Substitutions in a nanobody directed at Protein C10

The target is Protein C10 from Delphacidae, or possibly one domain of it. The site is a helical surface combining hydrophobic side chains with polar and positively charged ones.

Target sequence: MAMSDSNVNFTVETAKAALTDILATLNNEENSTKLEEAKENVGNDMLKMMQYIFPLVVQIQMDVIKKYGFADNREGIIQFTQHIVAMEKEDPCIADLHSQLRAIFLPPVSIATAASL

Starting nanobody: QVQLVESGGGLVQTGGSLRLSCAASGRTSDIFAMGWFRQAPGKEREFVSSILWYDPVAFYANSVKGRFTISRDNAKNTVYLQMNSLKAEDTAVYYCAALLDPGGPPNDPSEYNYWGQGTQVTVSS

Here is the predicted structure of the unmutated complex.
């Protein structure tokens, strides 16, 4: 396809910007306080942590991706993530940023040597 | 509307393996996550494993982590649960379920919109 990226706003460059924006939004004062409060309330119970953390992270992703041309709903977040999954295969920076986002749902990697799914 | 059909259950001895399949049909583009839940007689339905449909991130209950593996085949709209090192405690009806709400926690059965009919897994000593 000879279509120019000027009419399609979601390139590798804008994907990096979007992922960076999501991570920055999760780390802002308001949201980092919510995340820390959730962490204190559930302790180390990973399943409870997911019940409190997962909806917040998904909502923030939806709020951010609308600035990048995606609907702020199920279809939008699926399309956004499909682009990221495709791009991370070819771009190490995308892969690193996406890994940081996934790490919010997963226990911290400490001395574990096996990859989790 | 999403329809789910499980298969692969059966009788197996302790230490054995089974592979469950769940074929989804209908409006499968609406699916956000697929999950496996199980219910033993007289007990509450409990989370086993789930996988995000658009991003292959998998979640496991502690009781099955390391023994069970969830996977998906997007071309067939099918999710699998490979169950290894089976124990008597794994005996239950296993249900496949589909979650449509992107904000729904994938380990919470109350968030799942569609359910299969279930497939019996019996582990004998």
């Amino acid at each position: 396809m000879a279509m120019s990226d000027s009419n399609v706003n979601f390139t590798v460059e804008t994907a990096k910007a979007a992922l960076t924006d999501i991570l920055a939004t999760l780390n802002n004062e308001e949201n980092s306080t919510k995340l820390e409060e959730a962490k204190e309330n559930v302790g180390n119970d990973m399943l409870k942590m997911m019940q409190y953390i997962f909806p917040l992270v998904v909502q923030i992703q939806m709020d951010v991706i609308k600035k990048y041309g995606f609907a702020d709903n199920r279809e939008g977040i699926i399309q956004f993530t499909q682009h990221i999954v495709a791009m991370e295969k070819e771009d190490p920076c995308i892969a690193d940023l996406h890994s940081q986002l996934r790490a919010i749902f997963l226990p911290p990697v400490s001395i574990a040597t096996a990859a989790s799914l | 509307q999403v329809q789910l059909v499980e298969s692969g259950g059966g009788l197996v001895q302790t230490g054995g393996s089974l592979r469950l399949s769940c074929a989804a049909s209908g409006r499968t583009s609406d699916i956000f996550a697929m999950g496996w839940f199980r219910q033993a007689p007289g007990k509450e339905r409990e989370f086993v494993s789930s996988i995000l449909w658009y991003d292959p991130v998998a979640f496991y209950a502690n009781s099955v982590k390391g023994r069970f593996t969830i996977s998906r085949d997007n071309a067939k709209n099918t999710v699998y649960l490979q169950m290894n090192s089976l124990k008597a405690e794994d005996t239950a009806v296993y249900y496949c379920a589909a979650l449509l709400d992107p904000g729904g926690p994938p380990n919470d059965p109350s968030e799942y919109n569609y359910w299969g009919q279930g497939t019996q897994v019996t582990v004998s000593s």

All structures and binding effects described here are computational predictions, with no experimental measurement behind them. Numbering is sequential along each chain, without antibody-specific conventions. Each step makes substitutions in the reference, the best nanobody so far, and is compared with it.

The first step changes Phe59 to Leu and Pro106 to Leu, and the predicted effect is negative. Both positions still touch the target's Met50, and position 106 also keeps its Phe54 contact. Leucine may fit less well than the rings it replaces, but the contacts do not show why.

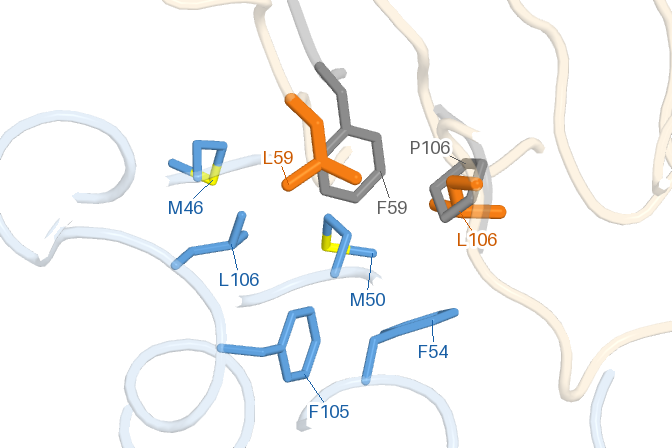
Phe59 to Leu and Pro106 to Leu near target Met50 and Phe54, with old side chains gray, new ones orange and target residues blue. Only one of the repeated predictions is pictured each time, with dashes for its possible hydrogen bonds; some don't hold up in repeat predictions, and the text doesn't count them.

Asp55 to Met, in CDR2, gives a large predicted loss. The aspartate packs against the target's Thr81, hydrogen-bonds to its His98 and forms a salt bridge with its Arg102. Methionine lacks the carboxylate for these polar interactions, which may explain why no reliable binding arrangement emerges.

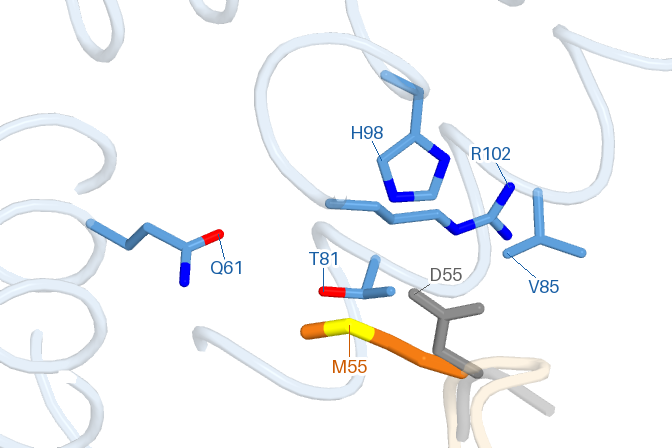
Asp55 to Met, overlaid on the earlier pose, near target His98 and Arg102.

With Tyr54 to Val, the prediction is essentially unchanged and the reference stays. Tyrosine lies against the target's Ile78 and Gln82, valine against its Thr81 and Gln82, while the binder's Asp55 loses its Thr81 contact. An aromatic ring seems dispensable here.

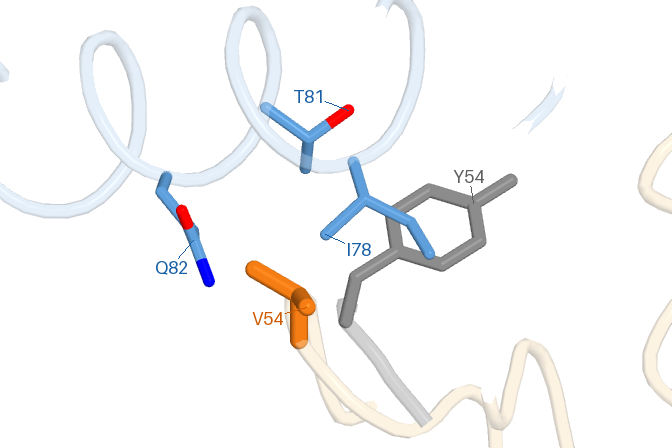
Tyr54 to Val beside target Ile78, Thr81 and Gln82.

Combining Phe32 to Leu with Tyr54 to Phe puts the variant far behind in the prediction. Phe32, in CDR1, had rested on the target's Phe54, and the variant cannot be placed with confidence. This step alone cannot separate the smaller side chain at 32 from the missing hydroxyl at 54.

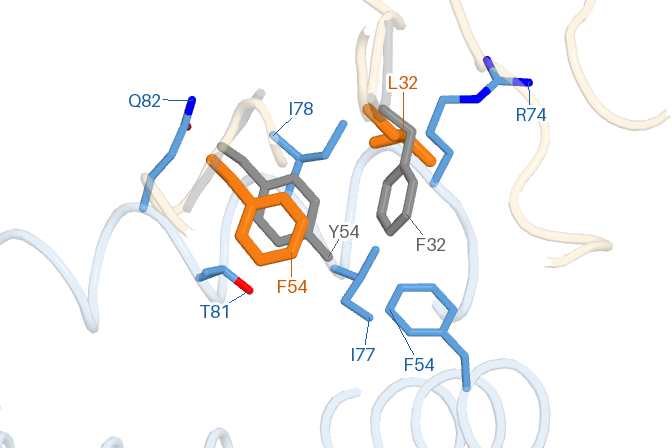
Phe32 to Leu and Tyr54 to Phe, overlaid on the earlier pose, near target Phe54 and Ile78.

When Pro102 to Asp accompanies Asp108 to Asn in CDR3, the modelled interface deteriorates sharply. The proline had packed against the target's Arg74 and Ile77, whereas Asp108 only grazed its Gln51. No dependable pose remains, perhaps because a rigid, nonpolar contact gives way to a charge.

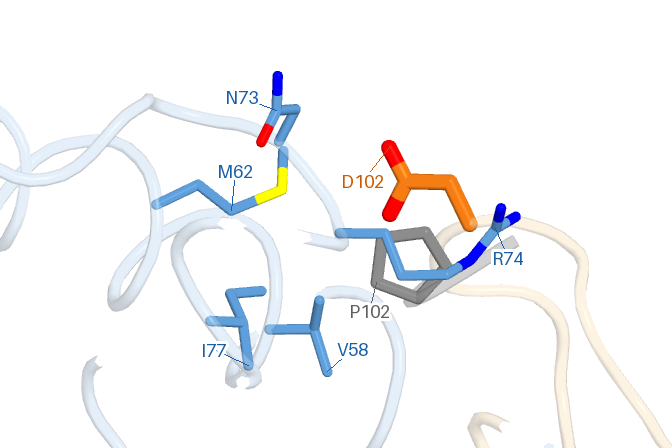
Pro102 to Asp beside target Arg74 and Ile77.

A variant with Tyr54 to Leu and Ala58 to Tyr is predicted to bind more weakly. Leucine keeps the contacts with the target's Ile78 and Gln82, and the new tyrosine merely brushes its Leu106. The binder's Asp30 even gains a backbone hydrogen bond to target Arg74, so the contacts leave the loss unexplained.

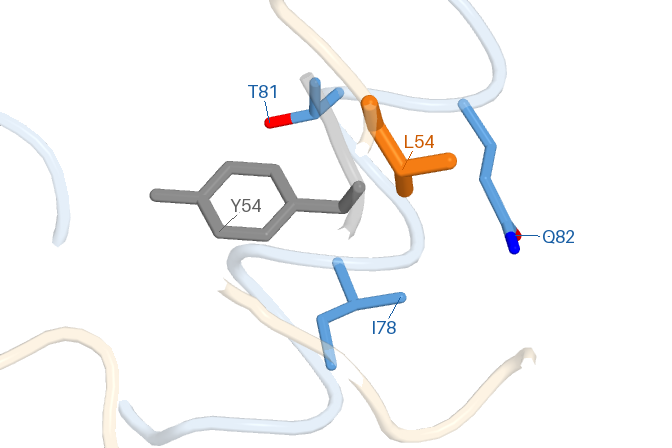
Tyr54 to Leu among target Ile78, Thr81 and Gln82.

Val57 to Leu together with Leu100 to Lys brings a large predicted gain and becomes the reference. The longer side chain at 57 keeps the target's Arg102 and reaches its Phe105, plausibly improving hydrophobic packing. Position 100 retains its backbone hydrogen bond to target Arg74, and the binder's Ser29 and Asp30 add their own. The binder's Phe32 switches from target Phe54 to Ile77, while its Pro105 loses target Pro55 and its Asn107 loses a hydrogen bond to the backbone of target Leu47. Neither substitution can be credited alone.

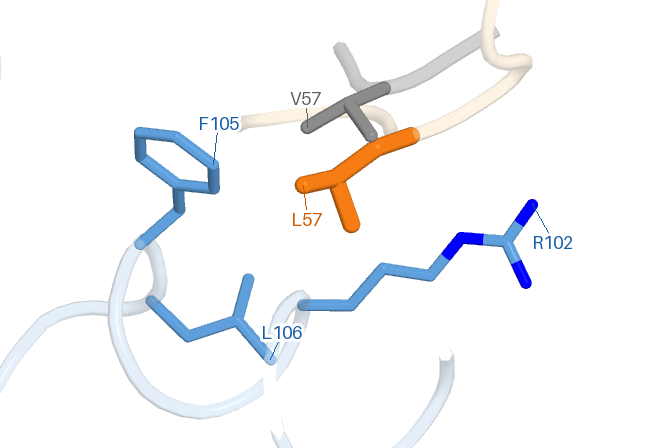
Val57 to Leu near target Arg102, Phe105 and Leu106.

For Ser29 to Glu with Pro105 to Trp, the predicted effect is strongly negative. The serine had made a backbone hydrogen bond to the target's Arg74, and the proline had nestled against its Met50, Gln51 and Phe54. No convincing complex forms in the model, possibly because tryptophan crowds that surface.

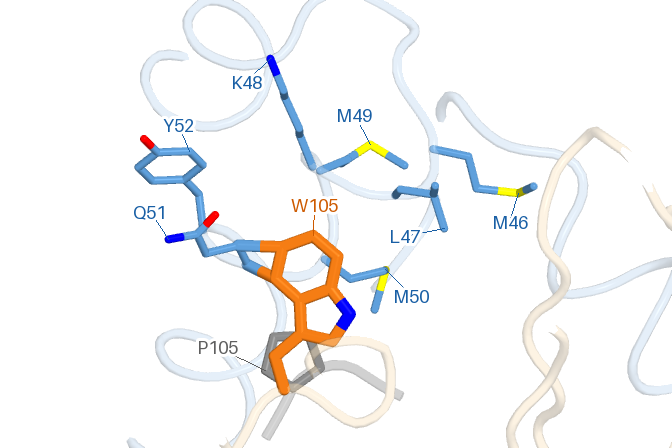
Pro105 to Trp near target Leu47, Met50 and Gln51.

On changing Lys100 to Trp, the modelled interface improves, and the substitution is carried forward. The backbone hydrogen bond to the target's Arg74 persists, and the indole now also packs against that residue. An aromatic face probably suits arginine better than another positive charge does.

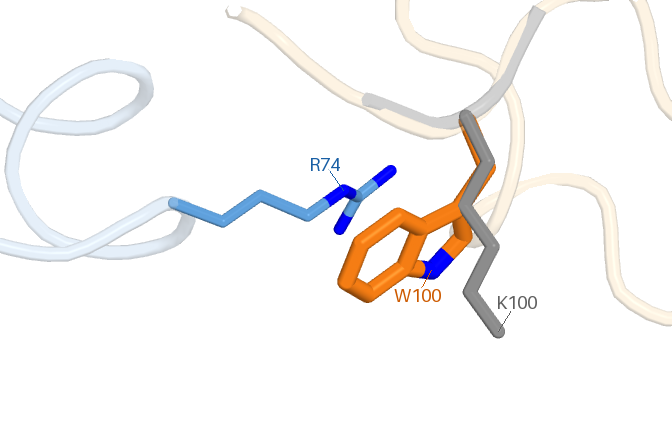
Lys100 to Trp beside target Arg74.

Phe32 to Leu, now on its own, is predicted to bind much more weakly. In this reference the ring sits against the target's Ile77 and Ile78, and without it the model finds no trustworthy pose. Hydrophobicity alone appears insufficient, and this substitution could account for the earlier paired loss.

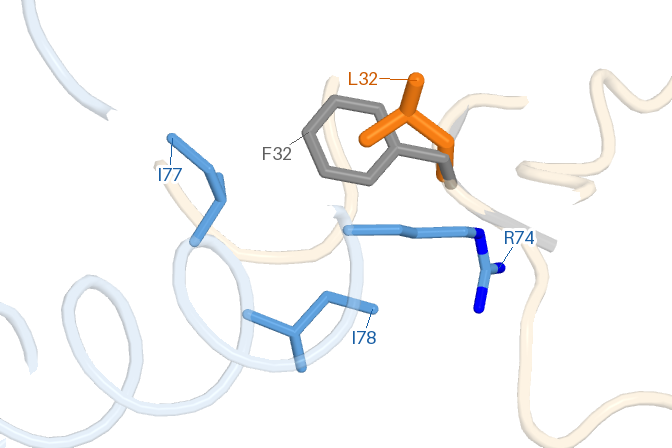
Phe32 to Leu, overlaid on the earlier pose, near target Ile77 and Ile78.

Asp55 to Phe comes out far behind in the prediction. The aspartate now touches the target's Thr81 and Val85 besides bonding to its His98 and Arg102. As with methionine, the binder's placement becomes uncertain, suggesting that nonpolar bulk cannot replace those bonds.

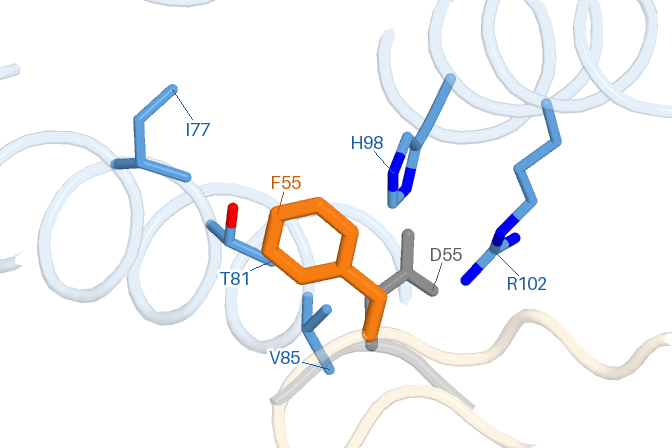
Asp55 to Phe, overlaid on the earlier pose, near target Val85, His98 and Arg102.

Trp100 to Glu with Asn113 to Asp produces a predicted loss. Glutamate keeps the backbone hydrogen bond to the target's Arg74 but gives up the packing, and no salt bridge appears despite the opposite charges. Position 113 has no stable target contact either way, making the missing indole the likelier cause.

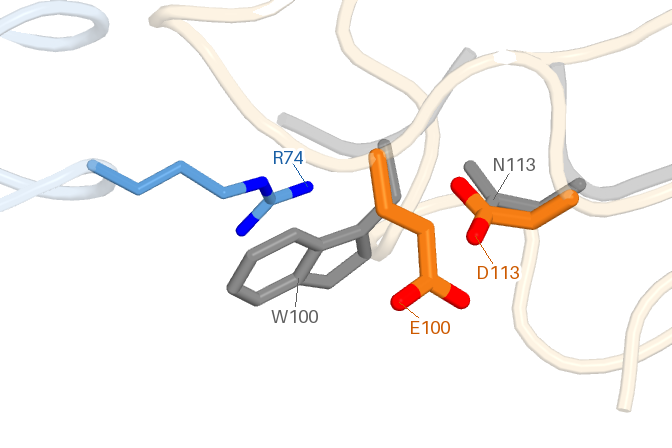
Trp100 to Glu and Asn113 to Asp, shown with target Arg74.

With Ser29 to Glu and Pro105 to Met, the modelled interface deteriorates severely. Again no credible pose remains, although methionine is more flexible than tryptophan. The proline's fit against the target's Met50, Gln51 and Phe54 may be hard to replace, but both variants share Glu29, which could equally be responsible.

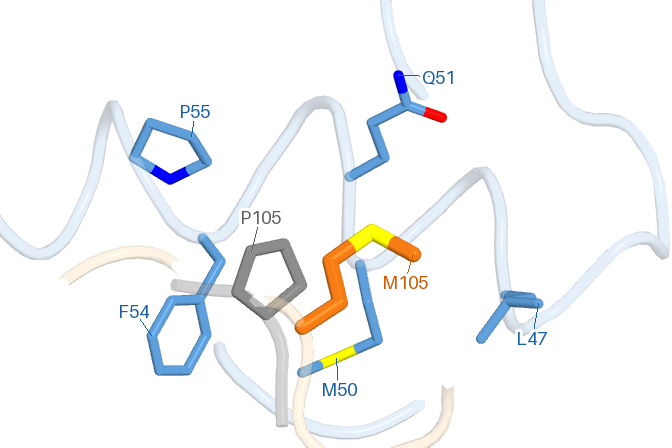
Pro105 to Met near target Met50, Gln51 and Phe54.

Gly103 to Asp makes no appreciable predicted difference and is not retained. Glycine only skims the target's Phe54, Pro55 and Val58, whereas aspartate packs against Val58. There seems to be room for a side chain, though a charge may gain little on this nonpolar patch.

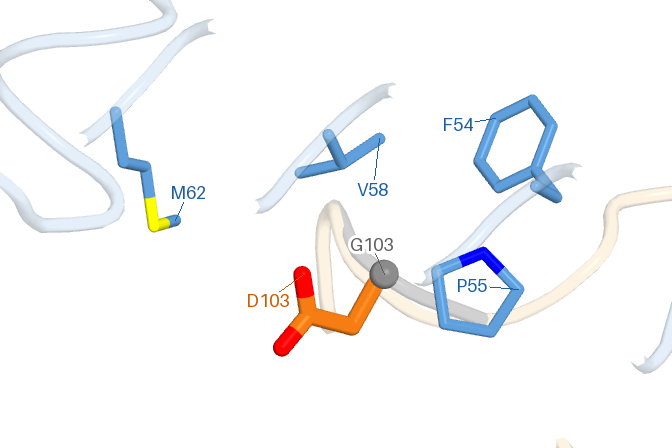
Gly103 to Asp near target Phe54, Pro55 and Val58.

A large predicted loss follows Phe32 to Asn with Leu52 to Tyr. Asparagine abandons the target's Ile77 and Ile78 and scarcely reaches its Arg74. The pose shifts: the binder's Tyr52 and Phe59 now press on target Phe54, while its Pro106 leaves target Met50. The new packing apparently cannot compensate for the ring lost at 32.

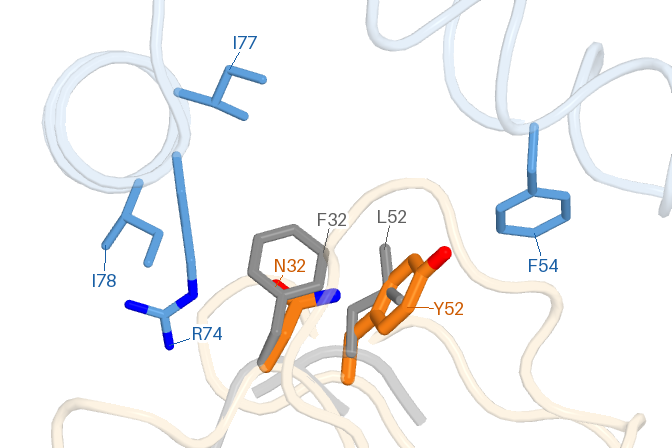
Phe32 to Asn and Leu52 to Tyr near target Phe54, Ile77 and Ile78.

Asp55 to Glu comes out level in the prediction, leaving the reference in place. Glutamate loses the target's Val85 but preserves the contact with its Thr81, the hydrogen bond to His98 and the salt bridge to Arg102. The carboxylate therefore seems to matter more than side-chain length.

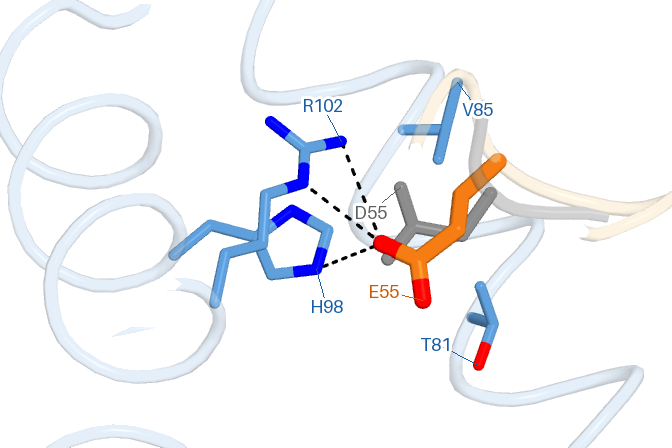
Asp55 to Glu near target Thr81, His98 and Arg102.

The combination of Phe32 to Met and Asp55 to Pro is predicted to bind far more weakly. It removes both the ring against the target's isoleucines and the acid paired with its Arg102, and the pose is left unresolved. Given the single substitutions at these positions, either change might suffice.

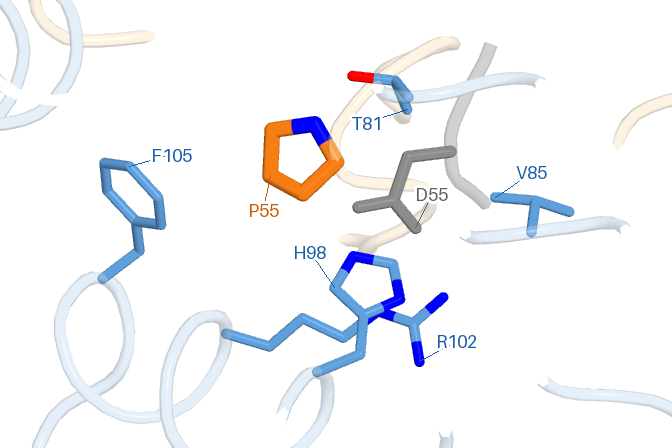
Asp55 to Pro, overlaid on the earlier pose, near target His98 and Arg102.

Gly103 to Leu with Asn107 to Val comes out ahead in the prediction and is kept. Leu103 covers the target's Pro55, Val58 and Gln59, while Val107 adds its Met46 to the existing contacts with Leu47 and Met50. The binder's Phe47 also gains target Met46 and its Pro102 regains target Ile77, although its Phe32 loses Ile77 and its Pro106 loses Met50. Both substitutions plausibly bury more nonpolar surface, but their shares cannot be separated.

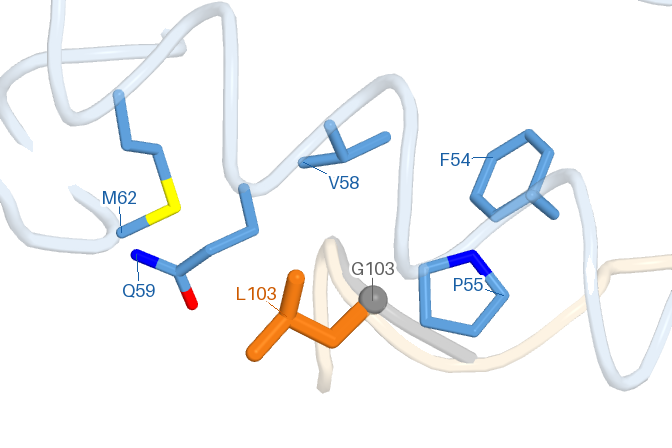
Gly103 to Leu near target Pro55, Val58 and Gln59.

This variant is the best overall. It carries Val57 to Leu, Leu100 to Trp, Gly103 to Leu and Asn107 to Val, and is predicted, with a confidently modelled interface, to bind much more tightly than the starting nanobody.

Final nanobody: QVQLVESGGGLVQTGGSLRLSCAASGRTSDIFAMGWFRQAPGKEREFVSSILWYDPLAFYANSVKGRFTISRDNAKNTVYLQMNSLKAEDTAVYYCAALWDPLGPPVDPSEYNYWGQGTQVTVSS

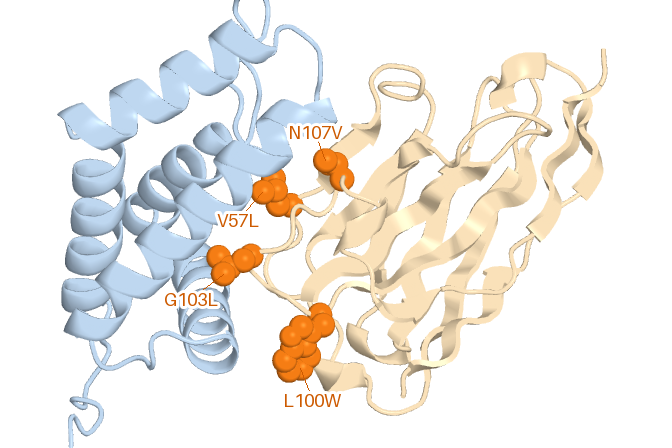
The final complex, with the target pale blue, the binder pale orange and side chains differing from the start as orange spheres.

Against this target, the predictions favor three features most clearly: phenylalanine at binder position 32 beside target Ile78, aspartate or glutamate at 55 facing target His98 and Arg102, and tryptophan at 100 against target Arg74. That arginine also takes backbone hydrogen bonds involving binder positions 29, 30 and 100. With evidence only from paired substitutions, they also favor aliphatic side chains at binder positions 57, 103 and 107, reaching the target's Phe105, Val58 and Met46 respectively, and keeping the prolines at 102, 105 and 106. Binder position 54 tolerates valine as well as tyrosine. The predictions argue against replacing the ring at 32 or putting a nonpolar residue at 55, and give no support to adding acids at 29, 100 or 102 merely because the target's Arg74 is nearby.